Mutating a minibinder against an rRNA methyltransferase

The binder covered a largely hydrophobic surface of rRNA adenine N(6)-methyltransferase, made of helices, neighbouring strands and loops, with several arginines around it. All structures and binding effects described here were computed, and none was measured.

Target sequence: MLQKEVVDRMAAGPGSKVYGRLSVMLQAYCQVTSLFVVPPGAFRPPPKVDSAVVRLVPRDPASIGINDHRRFAEVVKAAFGQRRKTLRNALNNVVSAEQFIAAGVRPDARAAQLDVAEFVALAPAS

Starting minibinder, 66 residues: RIKLTEEIKEEIKKEGKKVKKDASPSEVMKHFLAALSKLAKKTGKPLSLSEEDLLELMDIFLENLN

A model of the two together, with the target as the first chain:
């Protein structure tokens, strides 16, 4: 059981205000299902914020395509480290122009606009 | 909120070394979640990790795959 805010970030999709690095990293490896919210009054002592129950089911590797876990983590970290910048700028010296083309990802997009599969495509095997 | 100590980071490193670097994503995540569960049991409390702490532990884990 986790804070609702953290669970919301785990489960967020592209374009959401809360979509970020945690969203991509968790969803790349797991199916994330938010089951229900637990209000503070259900605990003793009560926390100051809502809690939520989340289900994490590891994903089928054939459906994900991550071959180099460290590379994938590096690309996602760099993209969200400068989320206000275009991916071309945020991933300068991390992902080449050829890799953007191969992935079918626009270099002028921003990290919050890409889904998990697009991030996986940017970080093929080392 | 649990403070990331060197002891916690070393425990995550050890768990990562049990997993091959070419393991499937599902195998990687199963071991990572098991490691977090062990840490929760050791402290006797649910882990109250910030998003950044959780991401740092994931980084350490993935960097130390065997």
């Amino acid at each position: 059981m986790l804070q609702k805010e953290v669970v919301d970030r785990m489960a967020a999709g592209p374009g959401s205000k809360v979509y970020g690095r945690l969203s991509v990293m968790l969803q790349a490896y797991c199916q994330v299902t938010s089951l229900f919210v637990v209000p503070p009054g259900a605990f003793r002592p009560p926390p100051k914020v809502d809690s939520a129950v989340v289900r994490l089911v590891p994903r089928d590797p054939a459906s994900i395509g991550i071959n180099d876990h460290r590379r994938f983590a590096e690309v996602v970290k760099a993209a969200f480290g400068q989320r206000r910048k275009t991916l071309r700028n945020a991933l300068n010296n991390v992902v080449s122009a050829e890799q953007f083309i191969a992935a079918g990802v626009r270099p002028d997009a921003r990290a919050a606009q890409l889904d998990v599969a697009e991030f996986v495509a940017l970080a093929p095997a080392s | 909120r649990i403070k990331l100590t060197e002891e916690i980071k070393e425990e995550i490193k050890k768990e990562g070394k049990k997993v091959k670097k070419d393991a499937s994503p599902s195998e990687v995540m199963k071991h990572f979640l098991a490691a977090l569960s062990k840490l929760a049991k050791k402290t006797g409390k649910p882990l109250s990790l910030s998003e950044e702490d959780l991401l740092e532990l994931m980084d350490i884990f993935l960097e130390n795959l065997n």

Initially, the binder's second helix lay across target Tyr29, Cys30, Leu56 and Pro58. Its third helix covered target Leu22, Met25 and Leu26, with salt bridges to Arg9, Arg21 and Lys77. Each variant was built on the best binder so far, the working design, and compared with it.

Met29Gly+Ser37Glu+Ser48Asp was predicted to bind far better and became the working design. In helix 2, glycine gave up methionine's packing against target Tyr29 and Cys30, but binder Leu33 now reached target Cys30 and Val57, and binder Ser26 hydrogen-bonded to the target's Arg59 backbone. Removing bulk may have let the helix settle. Loop residue Asp48 brushed the target's N-terminus, while Glu37 made no lasting contact. No single mutation could be credited.

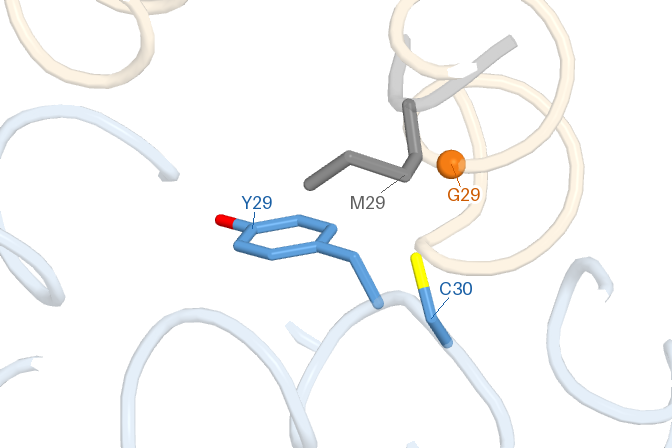
Met29Gly, with the old side chain gray, the new residue orange, and target Tyr29 and Cys30 blue. Only one of the repeated predictions is pictured each time, with dashes for its possible hydrogen bonds; the text goes by what most predictions agree on, which may be fewer bonds.

Ser26Asn+Leu33Phe+Asp48Glu was predicted to bind worse. Asn26 kept the hydrogen bond but left target Pro61, and Glu48 lost touch with the target. Phenylalanine traded target Val57 and Pro58 for Leu26, perhaps because the ring fitted less neatly along the strand.

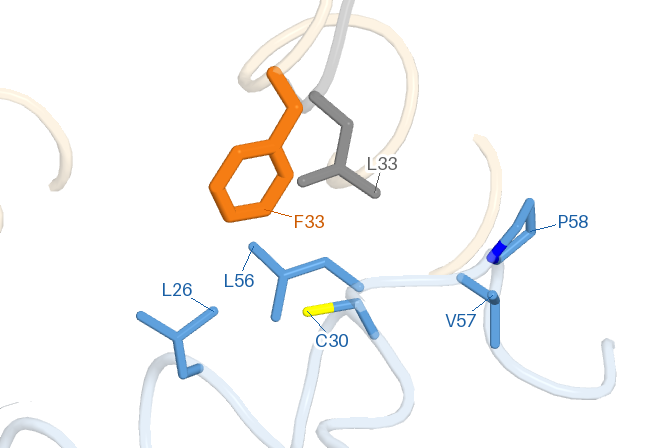
Leu33Phe among target Leu26, Cys30, Leu56, Val57 and Pro58.

For Ala23Pro+Pro46Gln+Leu62Ala, the prediction was much worse binding. Pro23 kept the backbone hydrogen bond to target His69, and Gln46 gained one to target Met1. In helix 3, however, alanine could not cover target Tyr29 as Leu62 had, a loss that may have outweighed the gain.

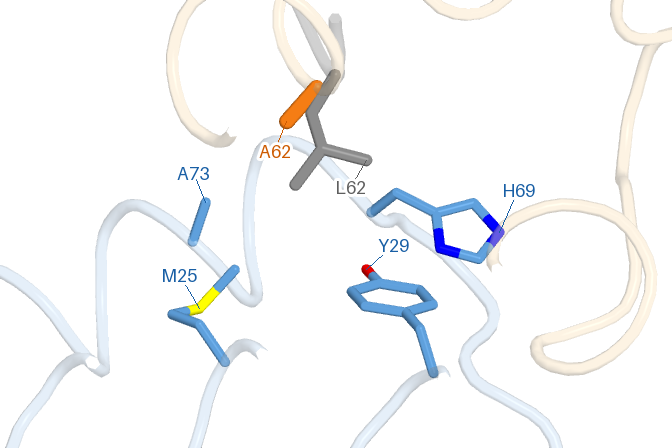
Leu62Ala near target Met25, Tyr29, His69 and Ala73.

Lys21Thr+Leu33Val+Leu55Asp was predicted to be damaging. Loop position 21 stayed peripheral, but the shorter Val33 missed target Cys30 and Val57. In helix 3, Asp55 gave up leucine's packing against target Arg21, Leu22 and Met25, suggesting that nonpolar cover mattered more there than a charge opposite the arginine.

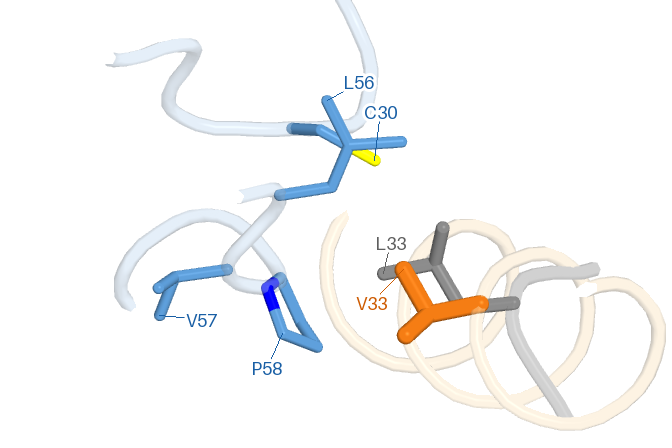
Leu33Val beside target Cys30, Leu56, Val57 and Pro58.

Arg1Gln was predicted to be highly advantageous and was carried forward. Both residues hydrogen-bonded from the binder's N-terminus to target Gln3, but glutamine also rested against it. The shorter, neutral amide may have made a closer partner, though the contact change was small for such a gain.

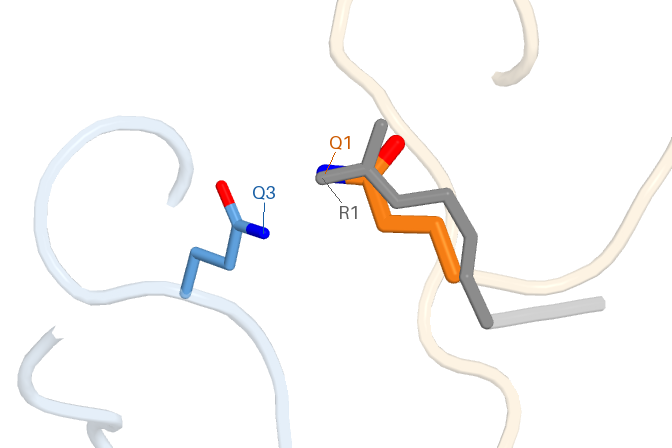
Arg1Gln next to target Gln3.

Lys21Val+Asp48Arg+Leu55Gly was predicted to bind far worse. Val21 remained marginal, and Arg48 reversed the charge near target Leu2. Glycine removed the side chain that had covered target Arg21, Leu22 and Met25, and probably loosened helix 3 too.

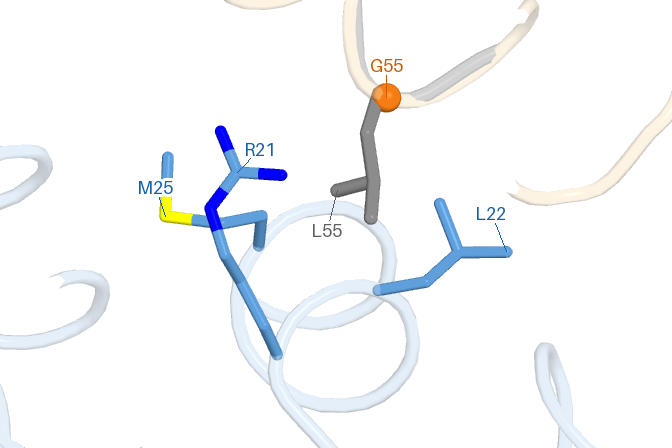
Leu55Gly opposite target Arg21, Leu22 and Met25.

With Gln1His+Gly29Trp+Lys30Leu, predicted binding was far worse. His1 lost target Gln3, Trp29 pressed against target Met25, Leu26 and Tyr29, and Leu30 added target Leu56. The binder shifted, losing the hydrogen bond from its Ala23 to target His69. The indole may have needed more room than the earlier pose allowed.

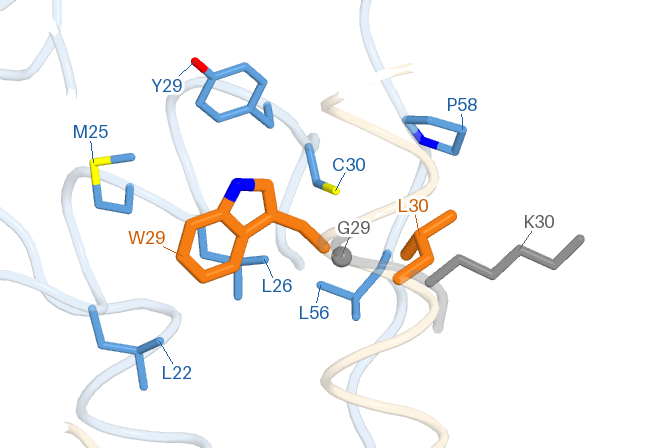
Gly29Trp+Lys30Leu near target Met25, Leu26, Tyr29, Leu56 and Pro58, with the old binder overlaid on the new pose.

Ala23Leu+Glu51Gln+Glu63Asp was predicted to be damaging. Leu23 preserved the backbone bond to target His69. In helix 3, neutral Gln51 stayed against target Leu22 but lost the Arg9 salt bridge, and a new bridge from Asp63 to target Arg70 apparently did not compensate.

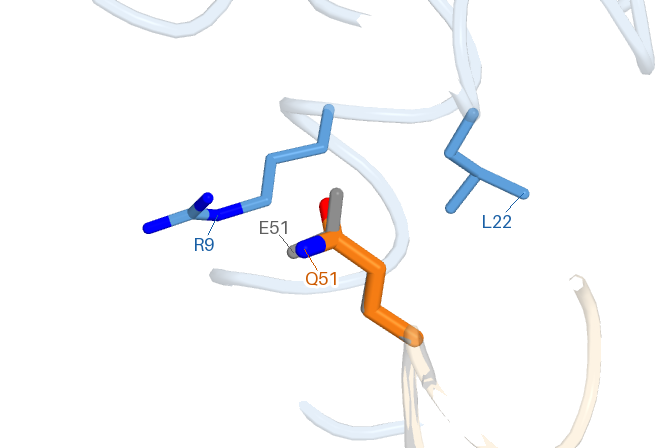
Glu51Gln with target Arg9 and Leu22.

Asp48Glu alone was predicted to bind worse. Aspartate had grazed target Met1, Leu2 and Gln3, whereas glutamate only grazed Leu2. With the charge unchanged, side-chain length seemed to matter in this loop.

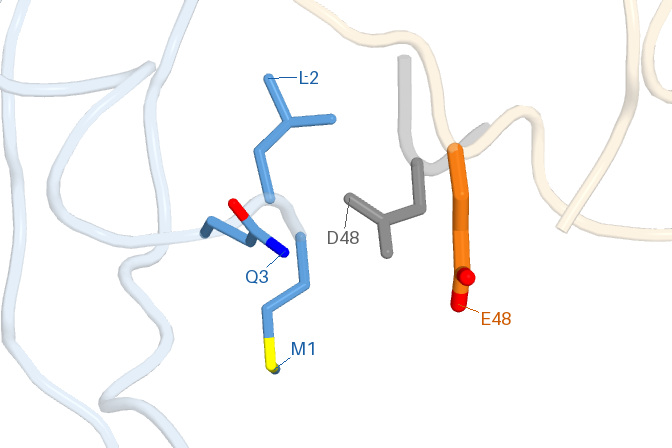
Asp48Glu beside target Met1, Leu2 and Gln3.

Asp48Leu+Ser50Asn+Leu54Phe gave worse predicted binding. Both loop mutations shed light contacts near the target's N-terminus. In helix 3, Phe54 added target Leu26 to Met10 and Leu22, but binder Glu51 lost its packing against target Arg9, possibly displaced by the ring.

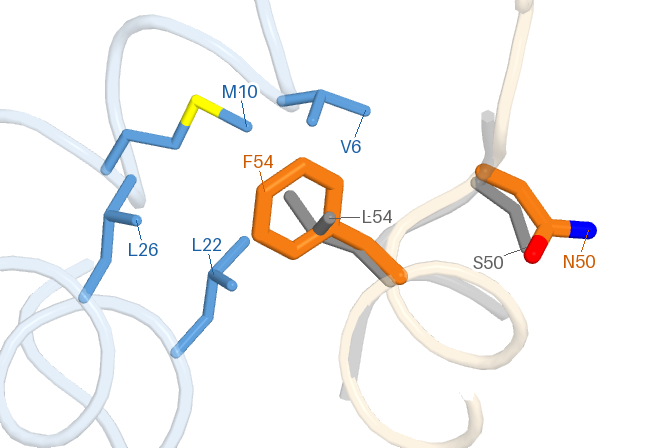
Ser50Asn+Leu54Phe near target Val6, Met10, Leu22 and Leu26.

Leu33Ala+Asp48Trp+Leu65Lys was predicted to be severely damaging. Trp48 found target Gln3, Pro47 and Val49, and Lys65 still lay against target His69. Ala33 retained only target Leu56, probably leaving a hydrophobic gap that new contacts elsewhere could not offset.

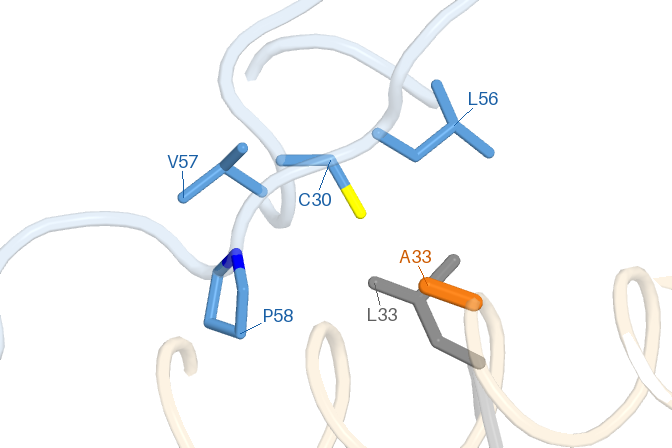
Leu33Ala facing target Cys30, Leu56, Val57 and Pro58.

Lys21Tyr+Lys30Ile+Asp48Met was predicted to bind much worse. Tyr21 still skimmed target His69, Ile30 kept target Pro58, and Met48 made fuller contact with target Met1 and Leu2. The contacts did not explain the drop, though losing the aspartate was a plausible cause.

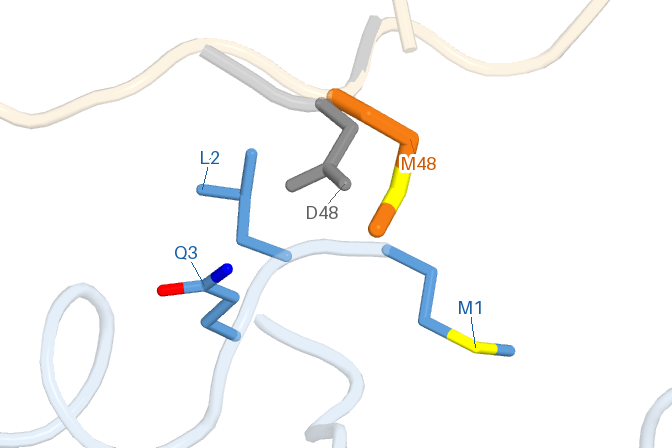
Asp48Met alongside target Met1, Leu2 and Gln3.

Glu27Val+Leu39Ile+Leu54Met was predicted to bind better and became the working design. Positions 27 and 39 in helix 2 had no persistent target contact before or after. Met54 kept target Leu22 and released Met10, while binder Asp48 gained a hydrogen bond to the target's Gln3 backbone. That bond may explain the improvement, but it could not be traced to one mutation.

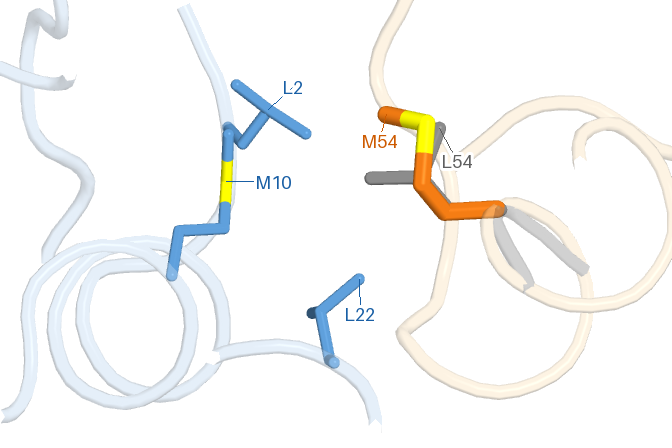
Leu54Met among target Leu2, Met10 and Leu22.

Lys41Glu was predicted to be tolerated, with binding essentially unchanged, and was not kept. Neither charge at this helix 2 position engaged the target.

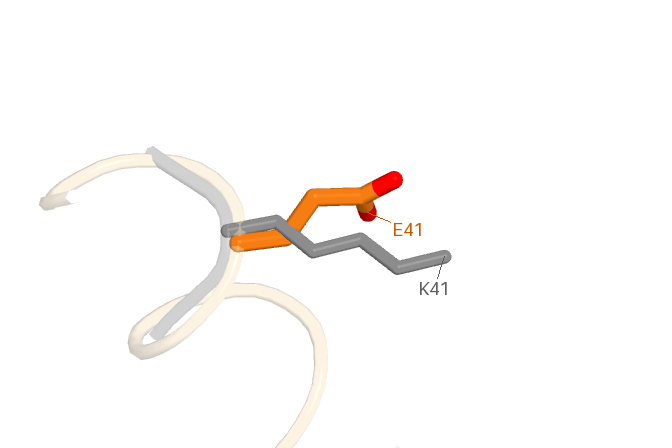
Lys41Glu, with no target residue close enough to draw.

Lys21Arg+Leu55Gln+Met58Arg was predicted to bind far worse. The variant could not be placed reliably, so its contacts were unknown. Binder Leu55 and Met58 had covered target Leu22, Met25 and Leu26, where an amide and a positive charge would presumably be costly to bury.

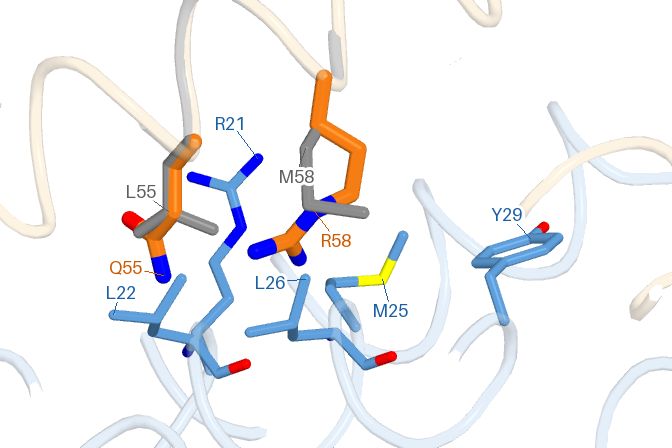
Leu55Gln+Met58Arg overlaid on the earlier pose, near target Arg21, Leu22, Met25, Leu26 and Tyr29.

On its own, Asp48Leu was predicted to be very damaging. Leucine leaned on target Leu2 but lost the hydrogen bond to the Gln3 backbone, and binder Gln1 no longer nestled against Gln3. Nonpolar contact seemed a poor substitute for a short carboxylate beside exposed backbone.

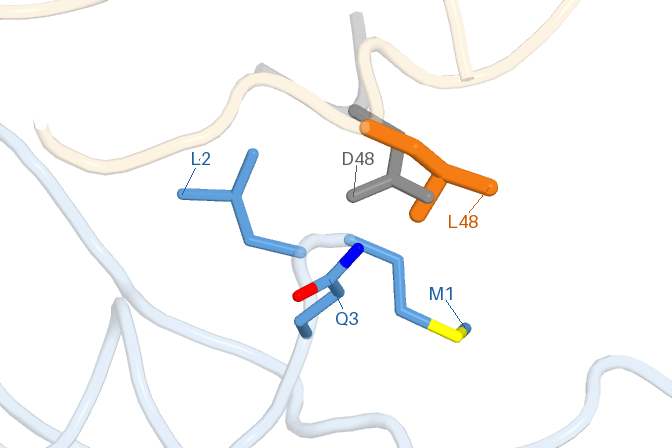
Asp48Leu near target Met1, Leu2 and Gln3.

Leu65His, in the binder's C-terminal loop, was predicted to bind far worse. Histidine stayed against target His69, and both it and binder Glu63 gained backbone hydrogen bonds to target Arg70. Binder Pro25 meanwhile lost target Ile64, hinting at poorer seating, but this hardly explained so large an effect.

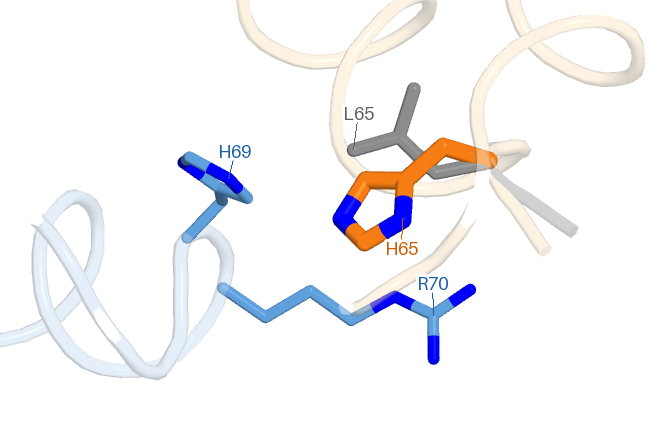
Leu65His beside target His69 and Arg70.

Lys17Arg was predicted to be neutral and was not adopted. It exchanged one positive side chain for another in helix 1, and neither made sustained contact with the target.

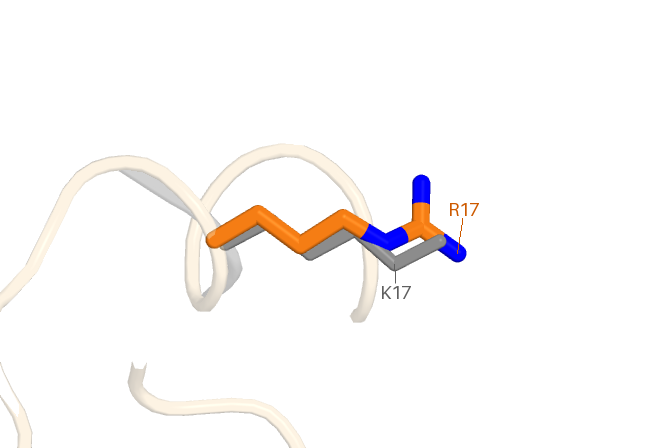
Lys17Arg, with no target residue within drawing distance.

The best design overall carried Arg1Gln+Glu27Val+Met29Gly+Ser37Glu+Leu39Ile+Ser48Asp+Leu54Met. It was predicted to bind far better than the start, with a confidently modelled interface.

Final sequence: QIKLTEEIKEEIKKEGKKVKKDASPSVVGKHFLAALEKIAKKTGKPLDLSEEDMLELMDIFLENLN

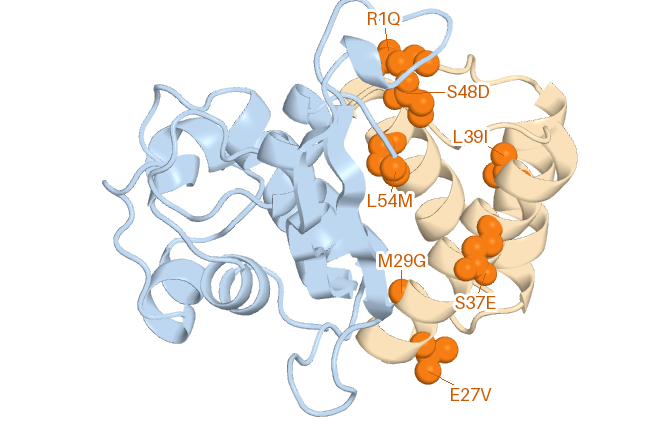
The final complex, with the target pale blue, the binder pale orange and the mutated side chains as orange spheres.

The predictions favored a hydrophobic centre of moderately sized side chains: binder Leu33 against target Cys30 and Leu56 through Pro58, and binder Met54, Leu55, Met58 and Leu62 along target Leu22, Met25, Leu26 and Tyr29. Glycine at binder position 29 apparently left room for this fit, with salt bridges from binder Glu51 and Asp59 to target Arg9 and Arg21 alongside. These preferences rested on modelled contacts and combined mutations.

Single mutations gave firmer evidence at the edges, where the predictions favored glutamine at binder position 1 and aspartate at 48, both meeting target Gln3, and leucine over histidine at 65, beside target His69. They argued against lengthening Asp48 or making it hydrophobic and, less directly, against bulk at 29, resizing Leu33, neutralizing Glu51, or putting small or polar residues on the hydrophobic face of helix 3. Extra contacts alone were a poor guide to better predicted binding.